Designing a minibinder against an EthD family reductase

Target, an EthD family reductase from the Terrabacteria group: MIRLQIFFAVDDDDRDAFEQMYHTVYVPALQRQQGYLGCSLLRRYPADVLDEFGGTPVPYTYQLELDFDTEENRRRWAASDDHEHAWTQASALATSVQSCGYDVVAAEPSVAPHAGPESRT

Starting binder, 64 residues: MRLTQEQAVEILRGVFRAYKQAPSEEEGYEVAAELLEEIREEYGEENAERIARIFEKAAAHANV

Here is the predicted structure of the unmutated complex.
């Protein structure tokens, strides 16, 4: 299983547009792909909340995470017209872009794993 | 003439495509530079600089 992390700096004025682009463009593009397993968009906490943790701010405001079953399917996605469209729109809304990729080498199962969709309210 | 955001995104899409199709990263940057020069000639300096800034920030990550 492959996990990609894509880091975007997005100006505050563009935040709503970036999140809307994720929901209306990036998610549908990924959902059409062979081997797609899931994605999430993380918004960094405001600086005052981060200061309570005593942590160091990172130089990005969003983190897109996405999972594929194999590197072959991830490469197929990266070469697709769907990726081209989604990537270009995301890049146009960001002031910086960085990324990292991971093999998922271990995952800790829950005490009582389920085969159904995860419900969280 | 100032390109709309939608027009700029469509042109930029073509630049990313050419970059990614090149046989190496170095050749990809060379092809992109040629396209950016054509964009400058057709749409002017301001539009080309706008597109180039976006491409330069994201190009190294365009295959993720």
């Amino acid at each position: 299983m492959i996990r990609l992390q894509i880091f975007f700096a997005v100006d505050d004025d563009d935040r709503d547009a970036f999140e809307q682009m994720y929901h209306t463009v990036y998610v549908p593009a990924l959902q059409r792909q062979q081997g797609y397993l899931g994605c999430s968009l993380l918004r960094r906490y405001p600086a005052d909340v981060l200061d309570e943790f005593g942590g160091t701010p990172v130089p990005y405001t969003y983190q897109l995470e996405l999972d594929f079953d194999t590197e072959e399917n991830r490469r197929r996605w990266a070469a697709s017209d769907d990726h081209e469209h989604a990537w270009t729109q995301a890049s146009a809304l960001a002031t910086s872009v960085q990324s990292c990729g991971y093999d998922v080498v271990a995952a800790e199962p829950s005490v009582a794993p389920h085969a159904g969709p995860e419900s969280r309210t | 003439m100032r390109l709309t955001q939608e027009q700029a995104v469509e042109i930029l899409r073509g630049v990313f495509r050419a970059y990614k199709q090149a046989p190496s990263e170095e050749e990809g940057y060379e092809v992109a530079a040629e396209l950016l020069e054509e964009i400058r000639e057709e749409y002017g300096e301001e539009n080309a600089e706008r597109i180039a800034r976006i491409f330069e920030k994201a190009a190294a990550h365009a295959n993720v």

The target site is a helical face carrying Glu84, Trp87, Thr88, Ser91 and Ala92, beside a strand running from Thr95 to Ser99. The binder meets it with its first helix, third helix and C-terminal tail. All structures and binding effects here come from computation, with nothing measured. Each trial is compared with the parent sequence, the leading design at that point.

Trial 1. Q: Binder Phe16 rests on target Trp87, Thr88 and Ser91, while binder Ala58 and His61 meet target Trp87 and the strand, where His61 also hydrogen-bonds. What follows from p.Phe16Tyr, p.Ala58Lys and p.His61Leu? A: Computed binding goes down sharply, and the parent stays. No reliable complex emerges. A hydroxyl or long charged chain may fit poorly near target Trp87, but no single mutation can be blamed.

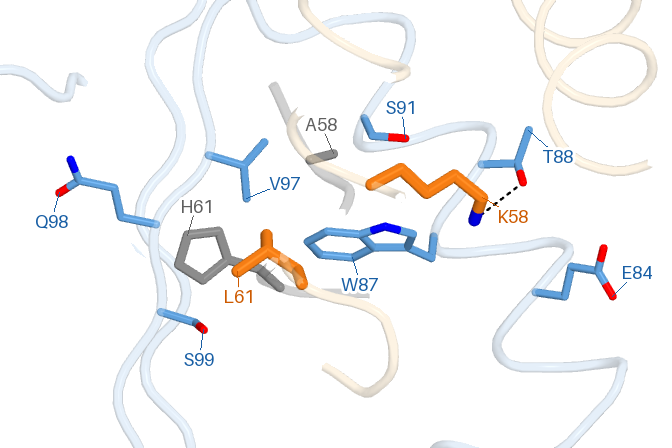
Binder p.His61Leu and p.Ala58Lys near target Trp87, Val97 and Ser99, with old side chains gray, new ones orange and target residues blue. Each close-up shows one of several predicted models, with close polar atoms joined by dashes; the text follows the consensus of the predictions, so the two can differ.

Trial 2. Q: Binder Val9, in the first helix, grazes target Thr88, Gln89 and Ala92. What does p.Val9Ser do? A: The calculation strongly favors it, making this the parent sequence. Serine only brushes target Gln89 and Ala92, which hardly explains the gain. The binder may settle differently, since its Ala58 and Val64 gain backbone hydrogen bonds to target Trp87 and Trp77, respectively.

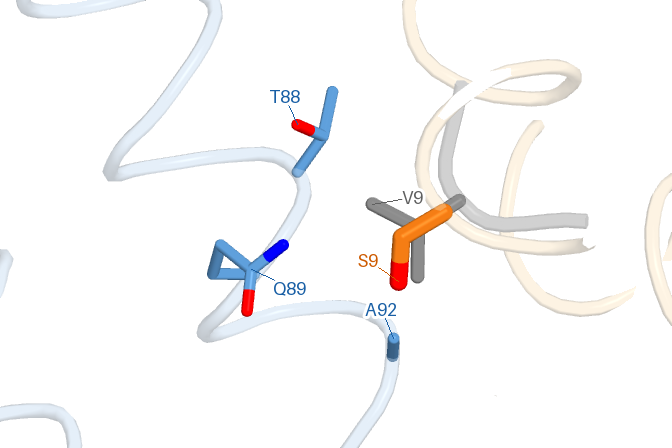
Binder p.Val9Ser beside target Thr88, Gln89 and Ala92.

Trial 3. Q: Binder Gln5 skims target Ala92 and Leu93, binder Phe16 covers target His83, Glu84, Trp87 and Thr88, and binder Ala58 bonds through its backbone to target Trp87. How do p.Gln5Met, p.Phe16Val and p.Ala58Val fare? A: They are heavily disfavored by the calculation and dropped. The binder cannot be placed confidently. Losing the ring at 16 or crowding position 58 could each be responsible.

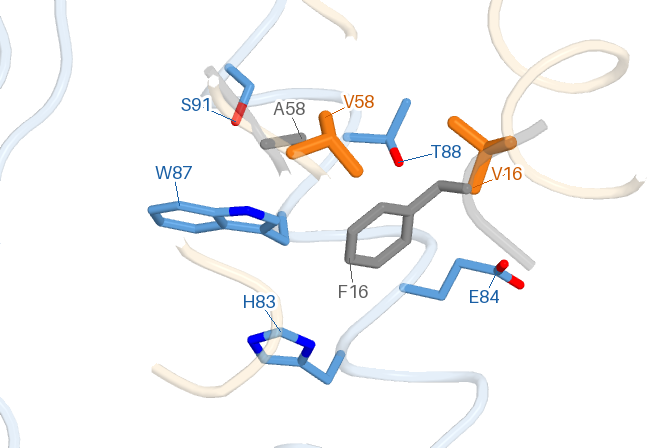
Binder p.Phe16Val and p.Ala58Val near target Glu84, Trp87 and Thr88.

Trial 4. Q: Binder Leu12 touches target Thr88, binder Ile54 lies against target Ser91 and Ala92, and the backbone of binder Asn63 hydrogen-bonds to target Arg74. What about p.Leu12Phe, p.Ile54Trp and p.Asn63Leu? A: Computed binding goes up, and all three are carried forward. Phe12 spans target Thr88, Ser91 and Ala92, Trp54 sits on target Ala92, and Leu63 keeps the backbone bond while reaching target Ala78. Broader nonpolar coverage plausibly helps, though this trial cannot apportion the credit.

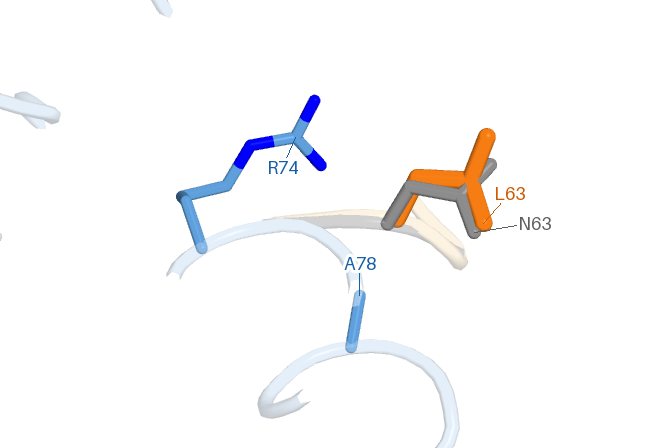
Binder p.Asn63Leu beside target Arg74 and Ala78.

Trial 5. Q: Binder Phe12 lies across target Thr88, Ser91 and Ala92. What happens with the reversion p.Phe12Leu? A: Computed binding goes down, so phenylalanine stays. Leucine reaches only target Thr88, suggesting that the ring's value lies in covering the small residues a helical turn away.

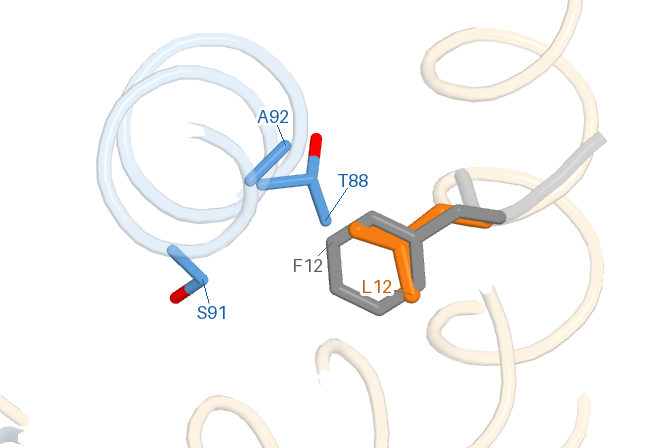
Binder p.Phe12Leu near target Thr88, Ser91 and Ala92.

Trial 6. Q: Binder Trp54, in the third helix, leans on target Ala92. How does p.Trp54Ile compare? A: The calculation strongly disfavors it, and tryptophan remains. Isoleucine touches both target Ser91 and Ala92, but binder Phe12 loses target Ala92, and binder Arg13 and Lys20 pack less against target Glu84. The large ring may help position the first helix.

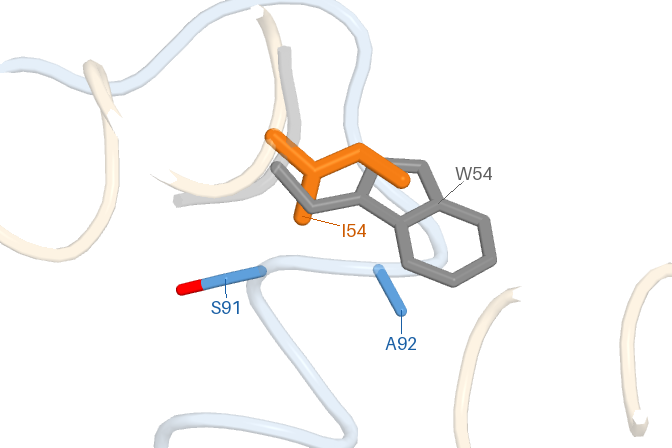
Binder p.Trp54Ile beside target Ser91 and Ala92.

Trial 7. Q: Binder Ala58 hydrogen-bonds through its backbone to target Trp87. What is the effect of p.Ala58Ser? A: Computed binding falls steeply, leaving the parent unchanged. The backbone bond survives, but binder Lys57 loses contact with target Val97, and binder Gln5 loses its bond to target Ala92. A hydroxyl may be costly in this close, largely nonpolar spot, and serine also stabilizes helices less than alanine.

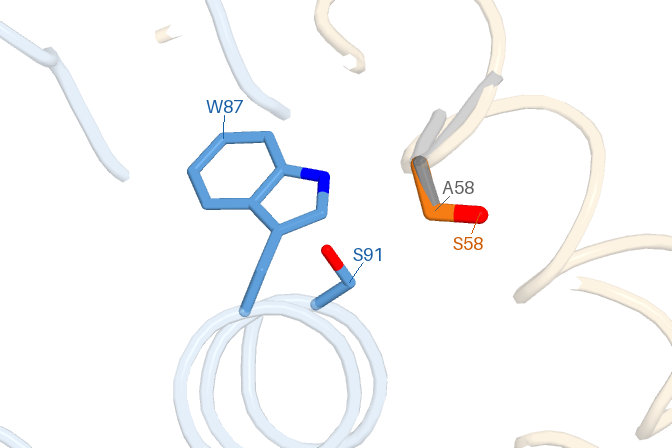
Binder p.Ala58Ser near target Trp87 and Ser91.

Trial 8. Q: Binder Ser9 lightly touches target Gln89 and Ala92. What does restoring valine with p.Ser9Val do? A: The calculation favors it, and it joins the parent sequence. Valine adds only a glancing contact with target Thr88, too little to explain the result. Since trial 2 went the other way, the preference probably depends on the surroundings, which now include binder Phe12 and Trp54.

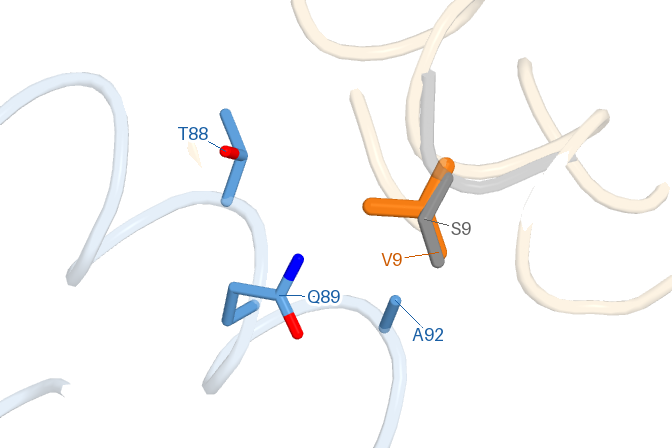
Binder p.Ser9Val beside target Thr88, Gln89 and Ala92.

Trial 9. Q: Binder Phe12 covers target Thr88, Ser91 and Ala92. In the binder's tail, Ala62 skims target Ala78, His83 and Trp87, and Leu63 meets target Arg74 and Ala78. What comes of p.Phe12Tyr, p.Ala62Glu and p.Leu63Pro? A: Computed binding drops a long way, and none is kept. The prediction finds no dependable arrangement. A buried hydroxyl, an added charge or proline's backbone constraint might each interfere.

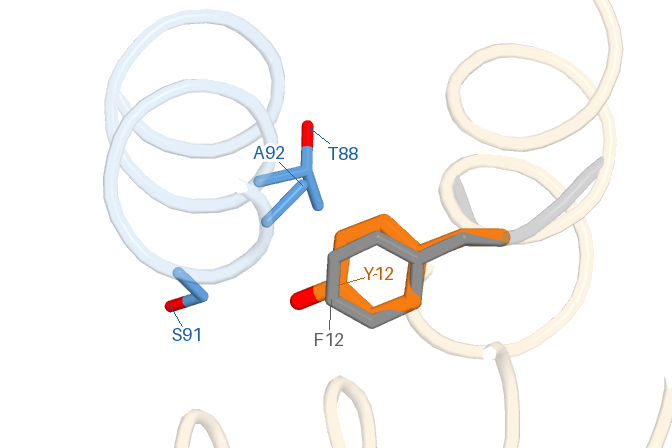
Binder p.Phe12Tyr, overlaid on the parent's pose, near target Thr88, Ser91 and Ala92.

Trial 10. Q: Binder Gln5 hydrogen-bonds to the backbone of target Ala92. Does p.Gln5Arg change anything? A: Computed binding holds about level, and glutamine stays. Arginine makes the same bond, so either long hydrogen-bond donor seems adequate.

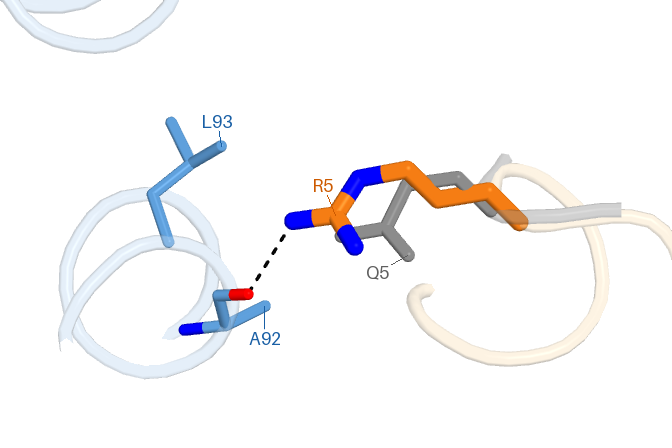
Binder p.Gln5Arg near target Ala92 and Leu93.

Trial 11. Q: Binder Phe16 nestles against target Glu84, Trp87 and Thr88. How is p.Phe16Lys received? A: It is strongly disfavored by the calculation and discarded. No trustworthy complex forms. Although lysine could in principle pair with target Glu84, this position appears to need a nonpolar ring against target Trp87.

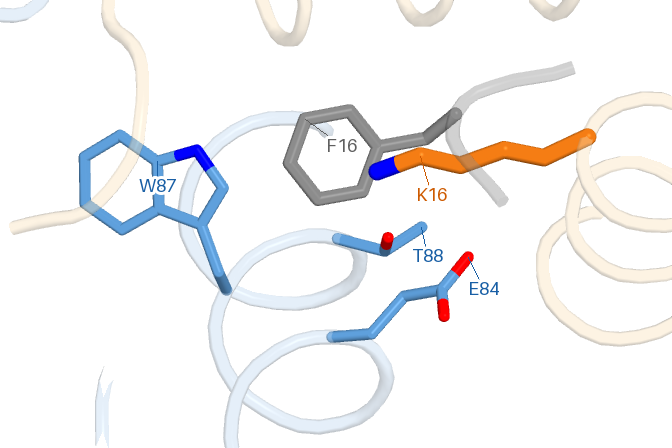
Binder p.Phe16Lys beside target Glu84, Trp87 and Thr88.

Trial 12. Q: Binder Leu63 touches target Ala78 and bonds through its backbone to target Arg74. What does p.Leu63Met bring? A: The calculation shows no real preference, so leucine remains. Methionine preserves both interactions, as might be expected of a similarly sized nonpolar chain.

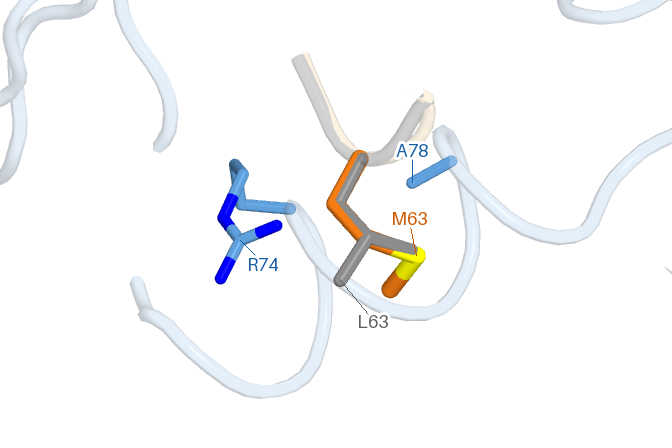
Binder p.Leu63Met beside target Arg74 and Ala78.

Trial 13. Q: Binder Arg17 forms a salt bridge with target Glu84. What follows from p.Arg17Thr? A: Computed binding goes down, and arginine is retained. Threonine still touches and hydrogen-bonds to target Glu84, but the salt bridges from binder Arg13 and Lys20 also disappear. The basic residues seem to work as a cluster.

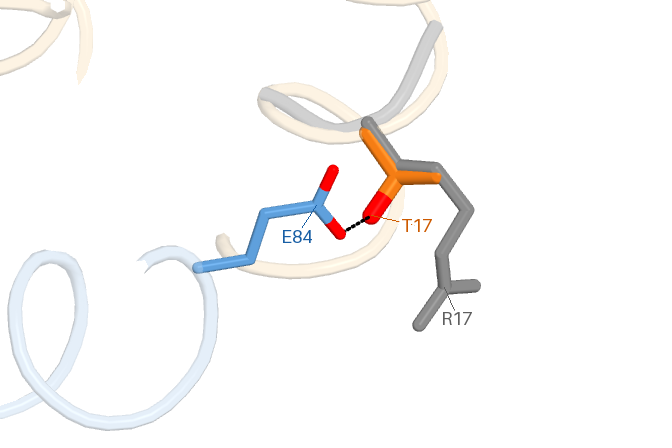
Binder p.Arg17Thr beside target Glu84.

Trial 14. Q: Binder Arg13 pairs with target Glu84, binder Phe16 lies on target Glu84, Trp87 and Thr88, and binder Val64 tucks against target Ile6, Trp87 and Ser99. How do p.Arg13Asn, p.Phe16Tyr and p.Val64Thr perform? A: The calculation heavily disfavors the set, so the parent stands. The binding arrangement becomes uncertain. Removing a charge and adding hydroxyls near target Trp87 could all contribute. Tyr16 also appeared in trial 1, but is never tested alone.

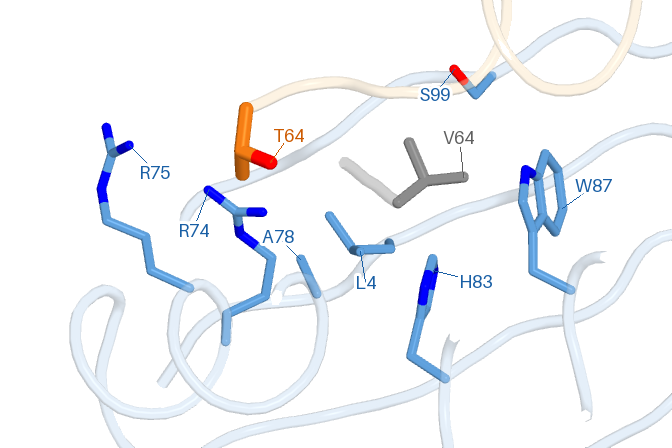
Binder p.Val64Thr, overlaid on the parent's pose, near target Leu4, His83, Trp87 and Ser99.

Trial 15. Q: Binder Lys20 pairs with target Glu84, binder Lys57 lies along target Thr95 to Val97 and bonds to the backbone of target Ala94, and binder Leu63 touches target Ala78. What results from p.Lys20Met, p.Lys57Gly and p.Leu63Val? A: Computed binding goes down greatly, and all three are dropped. Met20 loses the salt bridge, Gly57 gives up the strand and merely brushes target Trp87, and Val63 keeps its backbone bond without reaching target Ala78. Any of these losses could matter.

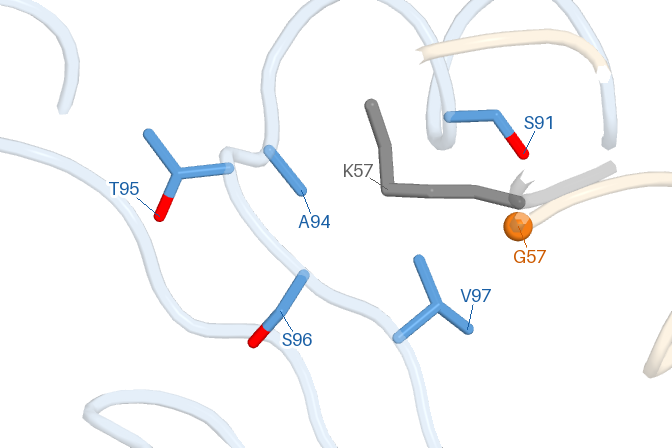
Binder p.Lys57Gly near target Ala94, Thr95, Ser96 and Val97.

Trial 16. Q: Binder Trp54 rests on target Ala92. What does p.Trp54Leu do? A: The calculation disfavors it by a wide margin, and tryptophan stays. Leucine still touches target Ala92, but binder Phe12 loses target Ser91 and Ala92. As with isoleucine, a smaller aliphatic chain seems unable to support the neighboring ring's contacts.

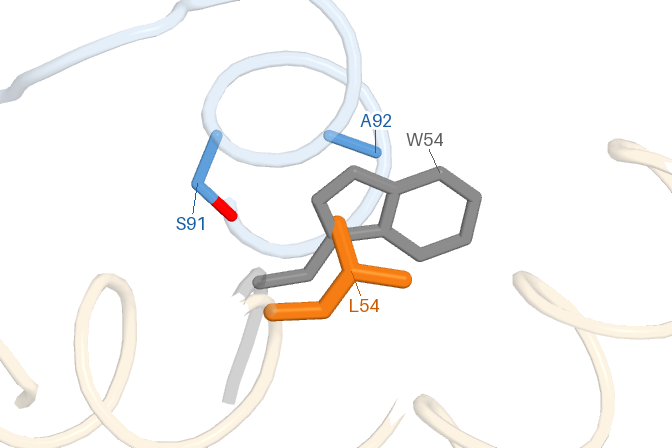
Binder p.Trp54Leu beside target Ser91 and Ala92.

Trial 17. Q: Binder Arg13 contacts target His85 and Thr88 and forms a salt bridge with target Glu84. What is the effect of p.Arg13Glu? A: Computed binding declines, so the parent is kept. Glutamate hydrogen-bonds to target His85 but brings a negative charge close to target Glu84. Replacing attraction with repulsion probably outweighs the new bond.

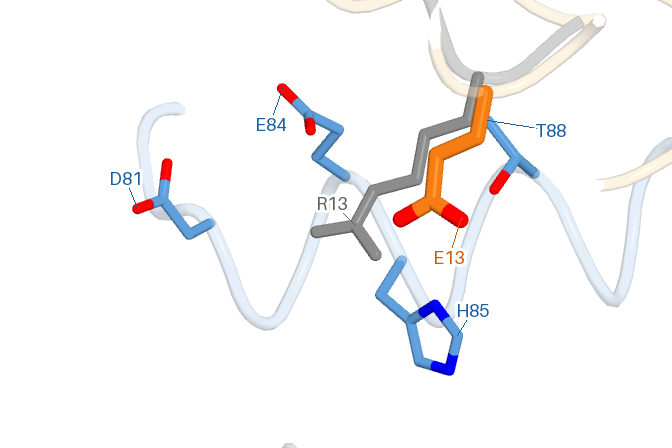
Binder p.Arg13Glu near target Asp81, Glu84, His85 and Thr88.

Trial 18. Q: Binder His61 lies against target Trp87, Val97 and Gln98, hydrogen-bonding to target Ser99 and the Val97 backbone. What does p.His61Leu do alone? A: Computed binding is about unchanged, and histidine remains. Leucine touches the same three residues without the hydrogen bonds, so filling this space may matter more than polarity. This hints that the other mutations drove the loss in trial 1, although the parent differed.

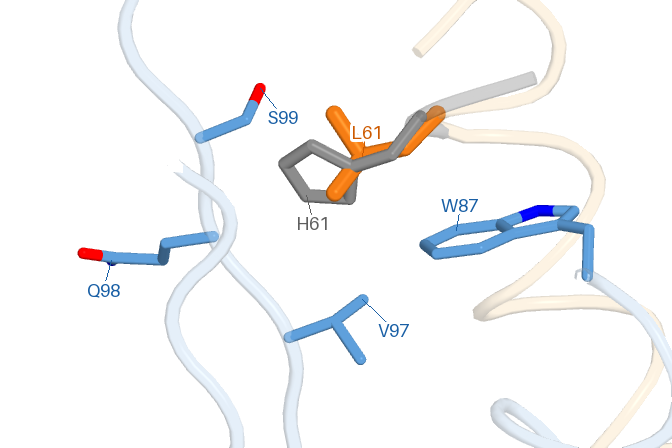
Binder p.His61Leu beside target Trp87, Val97, Gln98 and Ser99.

The best design overall comes from trial 8 and differs from the start by p.Leu12Phe, p.Ile54Trp and p.Asn63Leu. Its computed binding is far higher, and its interface is confidently predicted.

Final binder: MRLTQEQAVEIFRGVFRAYKQAPSEEEGYEVAAELLEEIREEYGEENAERIARWFEKAAAHALV

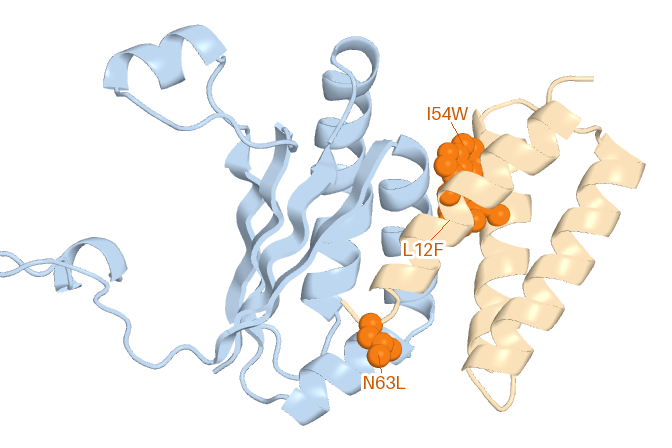
The final complex, with the target pale blue, the binder pale orange and side chains that differ from the start as orange spheres.

The predictions favor aromatic coverage of the target's helical face: binder Phe16 against target Trp87, binder Phe12 across target Thr88, Ser91 and Ala92, and binder Trp54 over target Ala92. They also favor positive charge around target Glu84, from binder Arg13 and Arg17, with Lys20 alongside. Binder position 58 does better with alanine than serine. Binder Lys57 and Val64 contact the target strand, though neither is tested alone.

There is more latitude at binder positions 5 (glutamine or arginine), 61 (histidine or leucine) and 63 (leucine or methionine), while position 9 depends on context. The calculations argue against shrinking the rings at 12 and 54, putting lysine at 16 or a hydroxyl at 58, and removing or reversing the positive charges facing target Glu84.